Student: The target is a DUF5615 domain-containing protein: MEKIKLYIDEDLSDRIAVALRSKGFNVVSAHELDMRGKADKEQLAYATKHGRVLLPRNVKHFVILQREYYEKGMSHNGIVVTDYLPLKELSRRITNFLNVRQRDEIKNSLDWLQNYK

The starting minibinder is: DVRVIEDLFRHLFRERWDTLSPKAKRIFRRFYRRFVRLYRRLDRSRFRRALRLKRRYIRRARRELSPDDAEFVSSAMRLFVVVAEDELEERQ

The predicted pose of the binder on its target:
Amino acid sequence: MEKIKLYIDEDLSDRIAVALRSKGFNVVSAHELDMRGKADKEQLAYATKHGRVLLPRNVKHFVILQREYYEKGMSHNGIVVTDYLPLKELSRRITNFLNVRQRDEIKNSLDWLQNYK
Amino acid sequence: DVRVIEDLFRHLFRERWDTLSPKAKRIFRRFYRRFVRLYRRLDRSRFRRALRLKRRYIRRARRELSPDDAEFVSSAMRLFVVVAEDELEERQ
Repeated sequence: MEKIKLYIDEDLSDRIAVALRSKGFNVVSAHELDMRGKADKEQLAYATKHGRVLLPRNVKHFVILQREYYEKGMSHNGIVVTDYLPLKELSRRITNFLNVRQRDEIKNSLDWLQNYK
Repeated sequence: DVRVIEDLFRHLFRERWDTLSPKAKRIFRRFYRRFVRLYRRLDRSRFRRALRLKRRYIRRARRELSPDDAEFVSSAMRLFVVVAEDELEERQ
């Protein structure tokens, strides 16, 4: 049983990563990893190499990448997308997601945080 | 290209579509058809129309659906509009 390790896009708050880590979750942000400004493909590749689920900012690009990965037989550890949420609600839904899902359940999939309201 | 919209629909509704009331499905499908027409030729004017479309259908969902169904379809509508915003920002 493997718990999710999360990688959060730079355009989401570093405070969320810090708060989630204080609750015992394995979460890093693009800002903390000096990945700011990297292309969406590079972000997904980094998350994949390090065993992390990606929570990106740009929904459209990652829906496109999901199809590209599927068609090319490429693997990733999961993508979870969200609409614009206030910081407190975003943190709550991420917490629910991390408590409900395990790493093998989201591998190669695109999910959305609204499922974990 | 509307393929991204079709893919998003499949991802968002994969597990929940069969649990929605018939009225919730009908409301979302009407929004979806109108949204796709705007997305095919997206510009600033059509994006403003997509925002109004979203607001109209969220209000209708709140009036006519259970709280759970209303929240789910409204959240989906918001995410489709985020994708339209992403598309518009990439164009000039």

Tutor: All structures and binding outcomes here are computational estimates, and none has been measured.

Student: What does V4L+L79A+E90D do to the binder?

Tutor: V4 rests against the target's K60, V63 and I64, L79 against its V59, D83 and W112, and E90 engages its K60 and H61. The predicted effect is strongly negative, so the parent sequence stays. No reliable binding arrangement emerges. Alanine may leave a hole where L79 sits, but any of the changes could contribute.

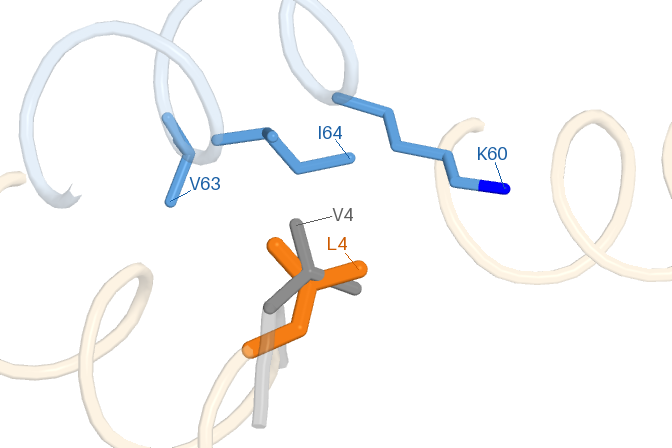
V4L beside target K60, V63 and I64, with the old side chain gray, the new one orange and target residues blue. Here and below, any dashes link polar atoms that lie close in one sampled model; the text counts only contacts that most of the models share.

Student: What about V4W+A76W+E85I?

Tutor: Besides V4, this replaces A76, which touches target W112, and E85, which hydrogen-bonds to target Y84. The mutant ranks far worse and cannot be placed with confidence. Tryptophans may be too bulky for sites that hold small side chains.

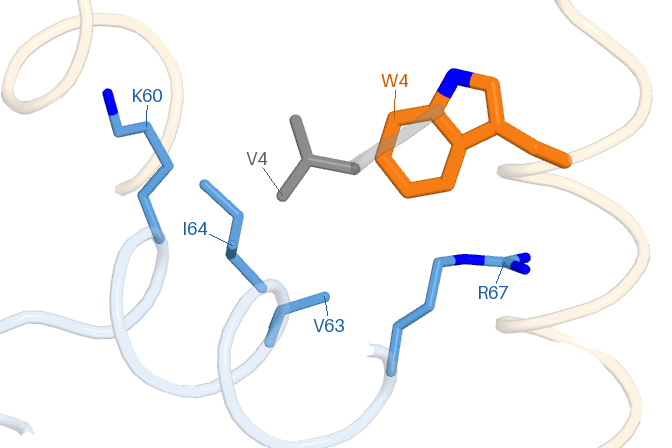
V4W overlaid on the parent's pose, near target K60, V63, I64 and R67.

Student: And L42M+V82L+E89A?

Tutor: Only V82 has steady partners, the target's V59 and Y84. The ranking is essentially unchanged, and the parent sequence stays. Leucine keeps Y84 but loses V59, and binder E87 stops leaning on target K60. Position 82 seems to tolerate a slightly larger aliphatic residue.

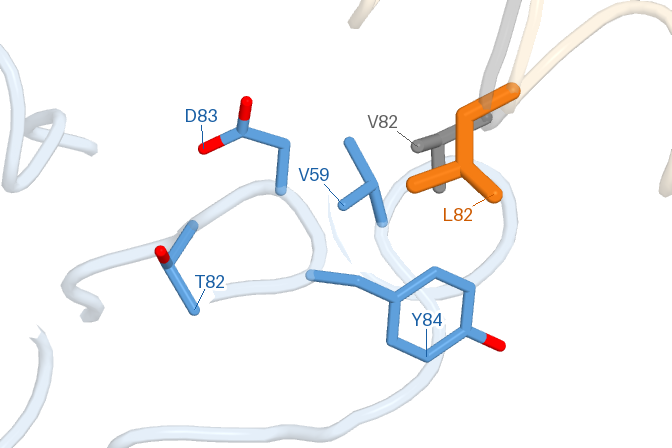
V82L with target V59, T82, D83 and Y84.

Student: How does R16K+R40A+D86Q fare?

Tutor: Neither arginine has a steady contact, while D86 lies against target N58 and K60 and hydrogen-bonds to the backbone of V59 and K60. By the model, this mutant is much less likely to bind. Q86 keeps those backbone bonds, but the binder shifts, its first helix gaining contact with target Y70 while V4 loses target V63. The contacts don't reveal which change is responsible.

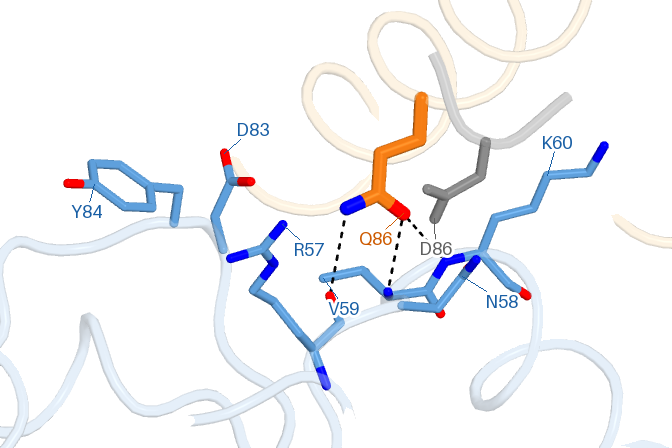
D86Q among target R57, N58, V59 and K60.

Student: What happens with L8E+E87V?

Tutor: L8 grazes target V59 and V63, and E87 forms a salt bridge with target K60. The pair is predicted to destabilize the complex greatly, leaving no dependable structure. Plausibly it is costly to put a charge beside two valines while removing a favorable charge pair.

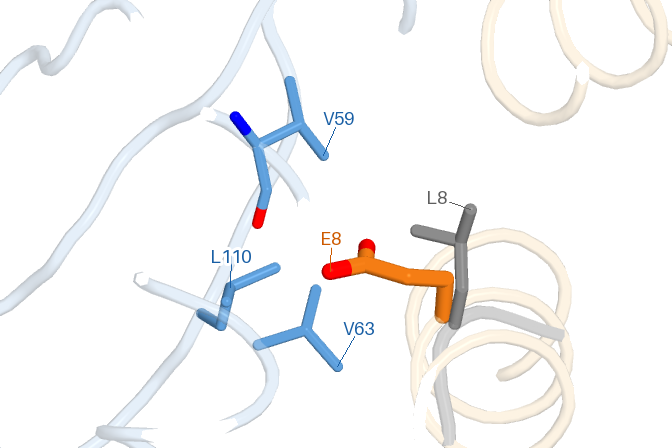
L8E overlaid on the parent's pose, near target V59, V63 and L110.

Student: What of Y39Q+D68Y+L79S?

Tutor: Y39 brushes target K60, D68 pairs with target K117, and L79 covers target V59 and W112. This ranks far below the parent sequence, with its placement uncertain. Small, polar serine probably suits that hydrophobic patch poorly, though losing the charge of D68 may matter too.

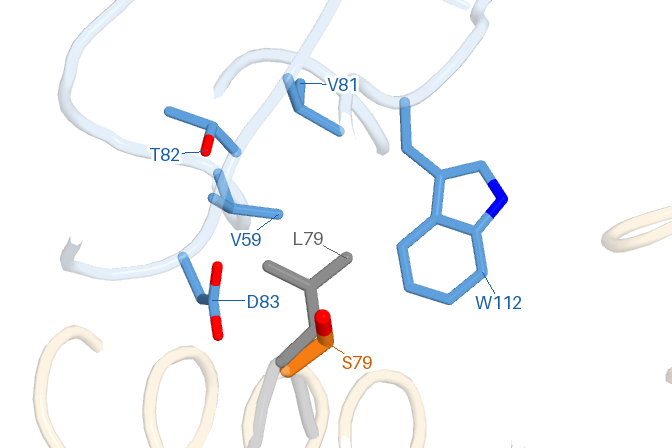
L79S overlaid on the parent's pose, near target V59, D83 and W112.

Student: Suppose the changes are L79Y+D86V+E90S?

Tutor: L79 fills that same patch, D86 holds the target's backbone, and E90 pairs with its K60. The predicted effect is heavily negative, and no trustworthy pose results. Valine's side chain cannot hydrogen-bond, serine has no charge, and tyrosine may crowd the patch, so each is suspect.

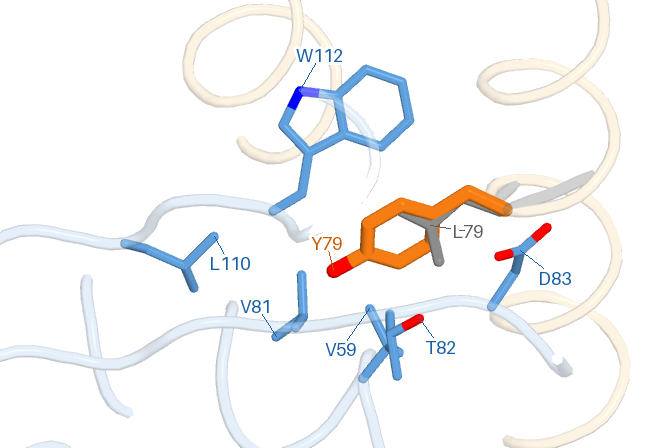
L79Y overlaid on the parent's pose, near target V59, D83, L110 and W112.

Student: And D68K+V83M+D86H?

Tutor: D68 pairs with target K117, while V83 and D86 both meet target V59 and K60. Binding becomes far less likely, by the model, which settles on no clear arrangement. Lysine could repel K117, and the larger residues may fit poorly so near the target's backbone.

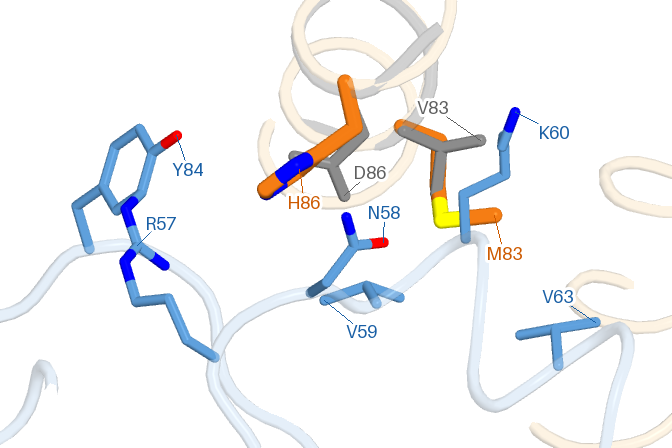
D86H+V83M overlaid on the parent's pose, near target N58, V59 and K60.

Student: Where does R3N+D68Q+D86L land?

Tutor: R3 lies against target R67, despite their like charges, and D68 and D86 make the salt bridge and backbone bonds just described. It ranks much worse. N3 and Q68 have no steady partners, and L86 touches target K60 and I64 without the backbone bonds. Those losses probably outweigh a new hydrogen bond from binder S75 to target D83.

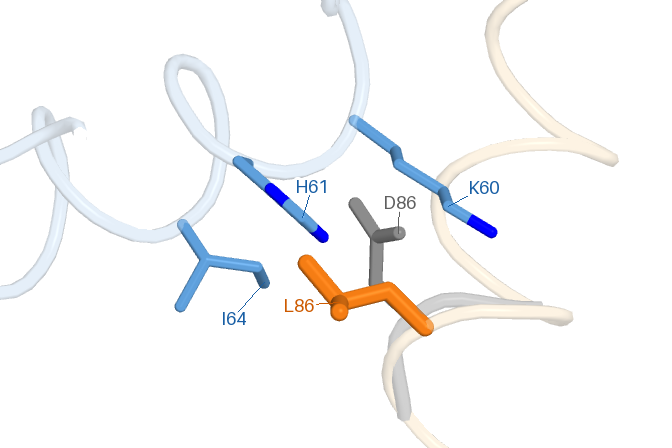
D86L near target K60, H61 and I64, with the parent overlaid on the new pose.

Student: What does R3K+R14S+E85P give?

Tutor: R3 neighbors target R67, R14 skims target L110, and E85 bonds to target Y84. A large destabilization is predicted, with no reliable structure to inspect. Proline may disrupt the binder's fourth helix, which carries much of the interface.

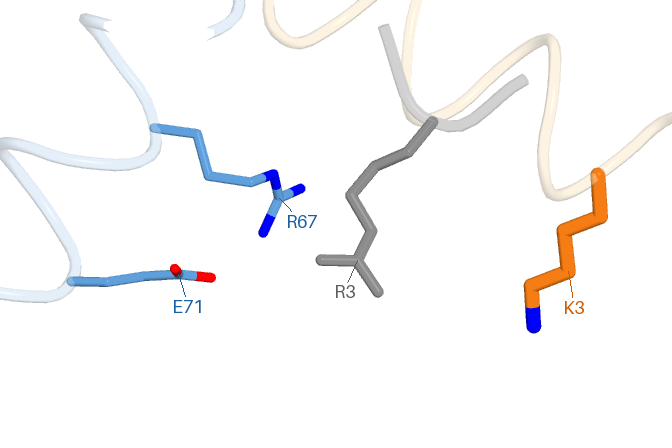
R3K overlaid on the parent's pose, near target R67 and E71.

Student: How about R3E+F72D+R78A?

Tutor: Along with R3, this replaces F72, which lies against target W112, and R78, which pairs with target D83. The mutant ranks far worse, and its binding geometry is unresolved. Glutamate should complement target R67, so I suspect the lost aromatic contact or the lost salt bridge.

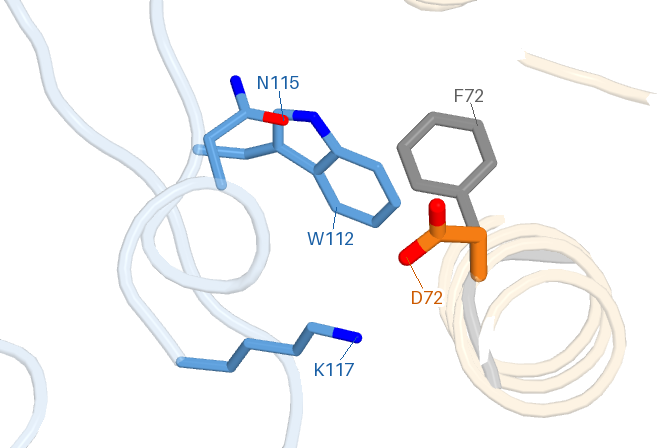
F72D overlaid on the parent's pose, near target W112, N115 and K117.

Student: And L12V+R16Q+S75V?

Tutor: L12 and S75 both touch target W112, S75 also meets target Q114, and R16 has no steady partner. The predicted effect is sharply negative, with no convincing pose. Valine may be too short at 12 or too bulky at 75, and it is a fairly poor helix former.

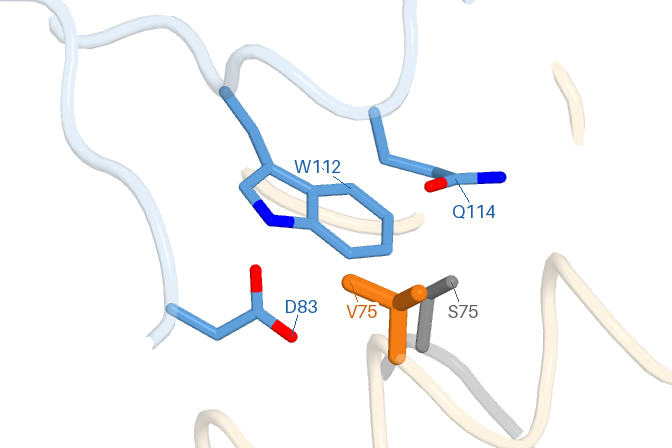
S75V with target D83, W112 and Q114.

Student: What happens with R3Q+H11Y?

Tutor: R3 sits by target R67, and H11 touches target L110. This mutant ranks better and becomes the parent sequence. Q3 still meets R67, now without a like charge, and Y11 reaches target V63 and Q66 as well as L110, although binder E71 loses its salt bridge to target K117. Less repulsion and wider aromatic coverage could both help, but their shares cannot be separated.

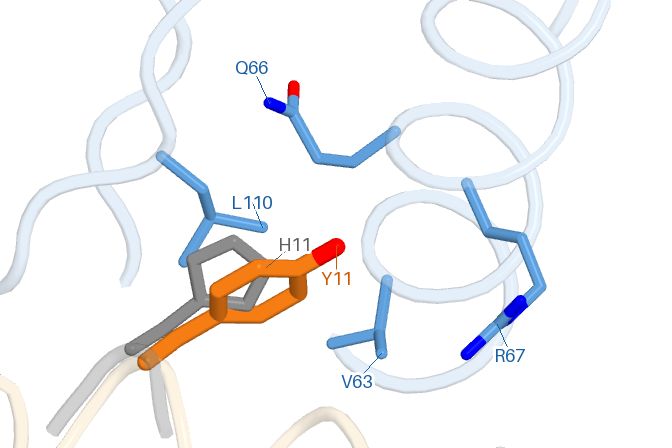
H11Y with target V63, Q66, R67 and L110.

Student: From that parent, what does R78Y+V82F+E90Q do?

Tutor: R78 and E90 form salt bridges with target D83 and K60 respectively, and V82 nestles against target V59, D83 and Y84. The model finds binding much less likely and cannot position the mutant reliably. Both charges disappear, and phenylalanine may overfill position 82.

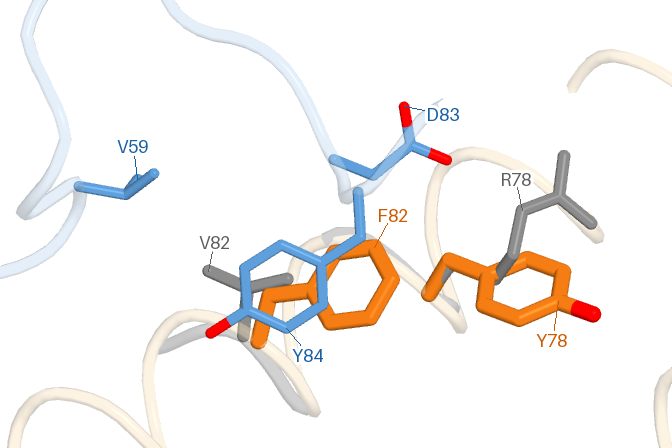
V82F+R78Y overlaid on the parent's pose, near target V59, D83 and Y84.

Student: What about R16K+V82I+D86Q?

Tutor: R16 has no steady contact, V82 touches target V59, D83 and Y84, and D86 bonds to the target's backbone at V59 and K60. The predicted effect is positive, so all three are carried forward. K16 brushes target N115, I82 keeps D83 and Y84, Q86 preserves the backbone bonds, and binder F72 gains target Q114. Glutamine's amide can accept hydrogen bonds much as aspartate does. Since R16K+D86Q fares badly alongside R40A, the difference may lie in keeping R40, adding I82 or starting from the newer parent.

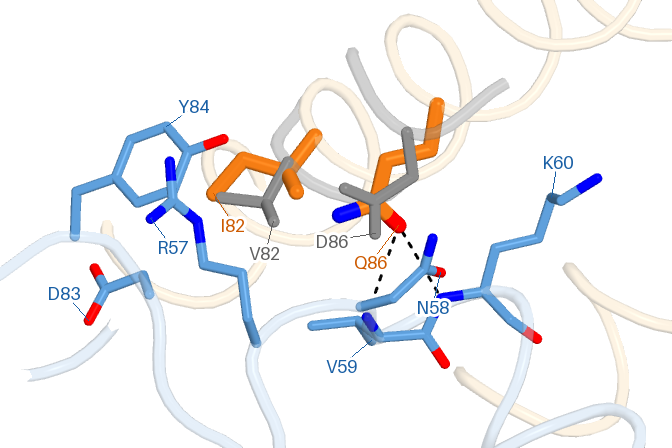
D86Q+V82I with target N58, V59, K60, D83 and Y84.

Student: And L79E+I82T+E90D?

Tutor: L79 contacts the target's V59, D83 and W112, I82 its D83 and Y84, and E90 its K60 and H61. These changes are predicted to destabilize the complex severely. E79 loses W112 and brings a negative charge next to D83, which no longer pairs with binder R78. Binder T82 makes no steady contact, while D90 keeps its partners. That points toward positions 79 and 82.

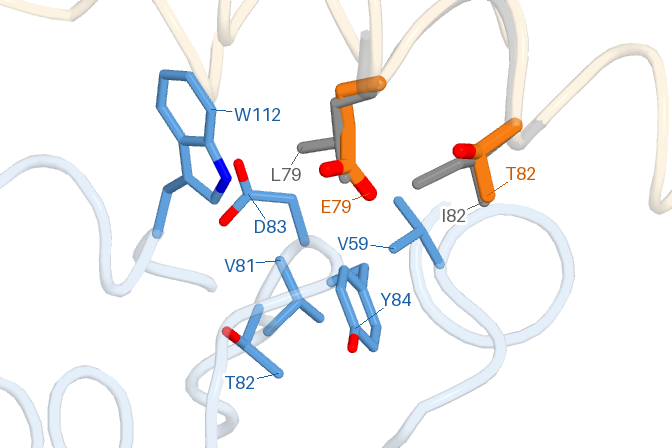
L79E+I82T with target V59, D83, Y84 and W112.

Student: How does L51K+R62K+E90D fare?

Tutor: L51 and R62, in the binder's third helix, have no steady target contacts, and E90 engages target K60 and H61. By the model, this mutant is more likely to bind, and it becomes the parent sequence. The shorter D90 keeps the same salt bridge and hydrogen bond, and neither lysine gains a partner, so the contacts don't explain the improvement.

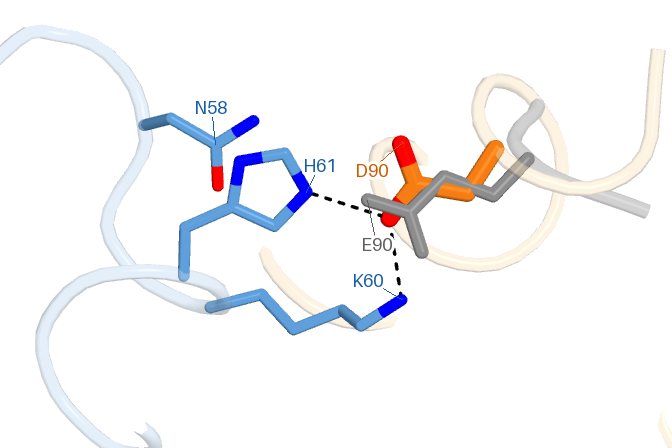
E90D with target N58, K60 and H61.

Student: What does V4D+R14P+A76L do?

Tutor: V4 lies against target K60, V63 and I64, while R14 and A76 only graze target S109 and W112 respectively. The mutant ranks far worse. D4 keeps I64 and pairs with target R67 but loses K60 and V63, and binder Q3 loses R67. L76 meets W112 more fully, and P14 has no steady partner. Reduced hydrophobic contact and a proline in the first helix are both plausible causes.

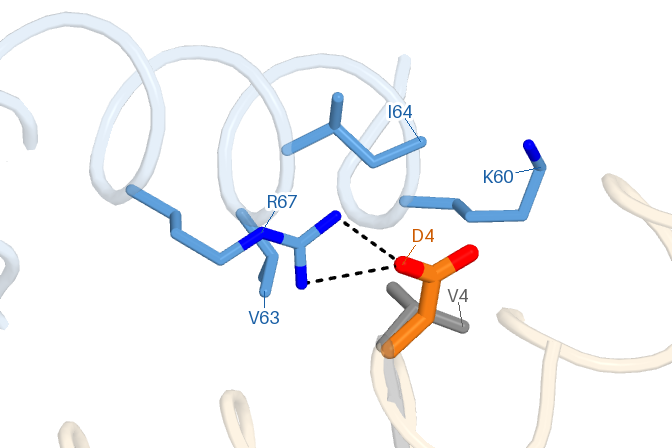
V4D with target K60, V63, I64 and R67.

Student: Which design is best overall?

Tutor: The one carrying R3Q+H11Y+R16K+L51K+R62K+V82I+D86Q+E90D. It ranks far better than the start, and its interface is confidently predicted: DVQVIEDLFRYLFREKWDTLSPKAKRIFRRFYRRFVRLYRRLDRSRFRRAKRLKRRYIRRAKRELSPDDAEFVSSAMRLFVIVAEQELEDRQ

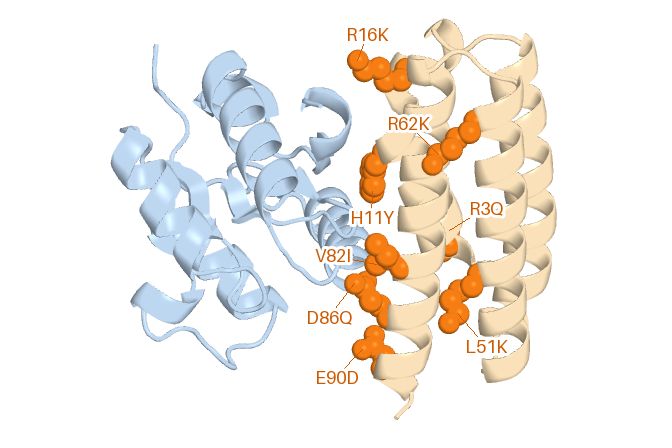
The final complex, with the target pale blue, the binder pale orange and side chains that differ from the start as orange spheres.

Student: So what does this target want from a binder?

Tutor: The predictions favor a hydrophobic center supplied by the binder's first and fourth helices, though changes always come in groups, so individual roles are inferred. L12, F72 and L79 surround target W112, with the small S75 alongside. V83 covers target V59, a modest aliphatic residue at 82 meets target Y84, and V4 and the aromatic Y11 cover the area around target V63.

Around that center, they favor matching polar groups: a hydrogen-bond acceptor such as glutamine or aspartate at 86 for the target's backbone at V59 and K60, acids at 87 and 90 for its K60, and a neutral glutamine at 3 beside its R67. Binder D7, D68, E71 and R78 pair with target R67, K117, R93 and D83 respectively.

The mutants that rank poorly suggest what to avoid: charged or undersized residues in the hydrophobic center, large aromatics at 4, 76, 79 or 82, nonpolar residues at 86, lost salt bridges, and prolines in the contacting helices.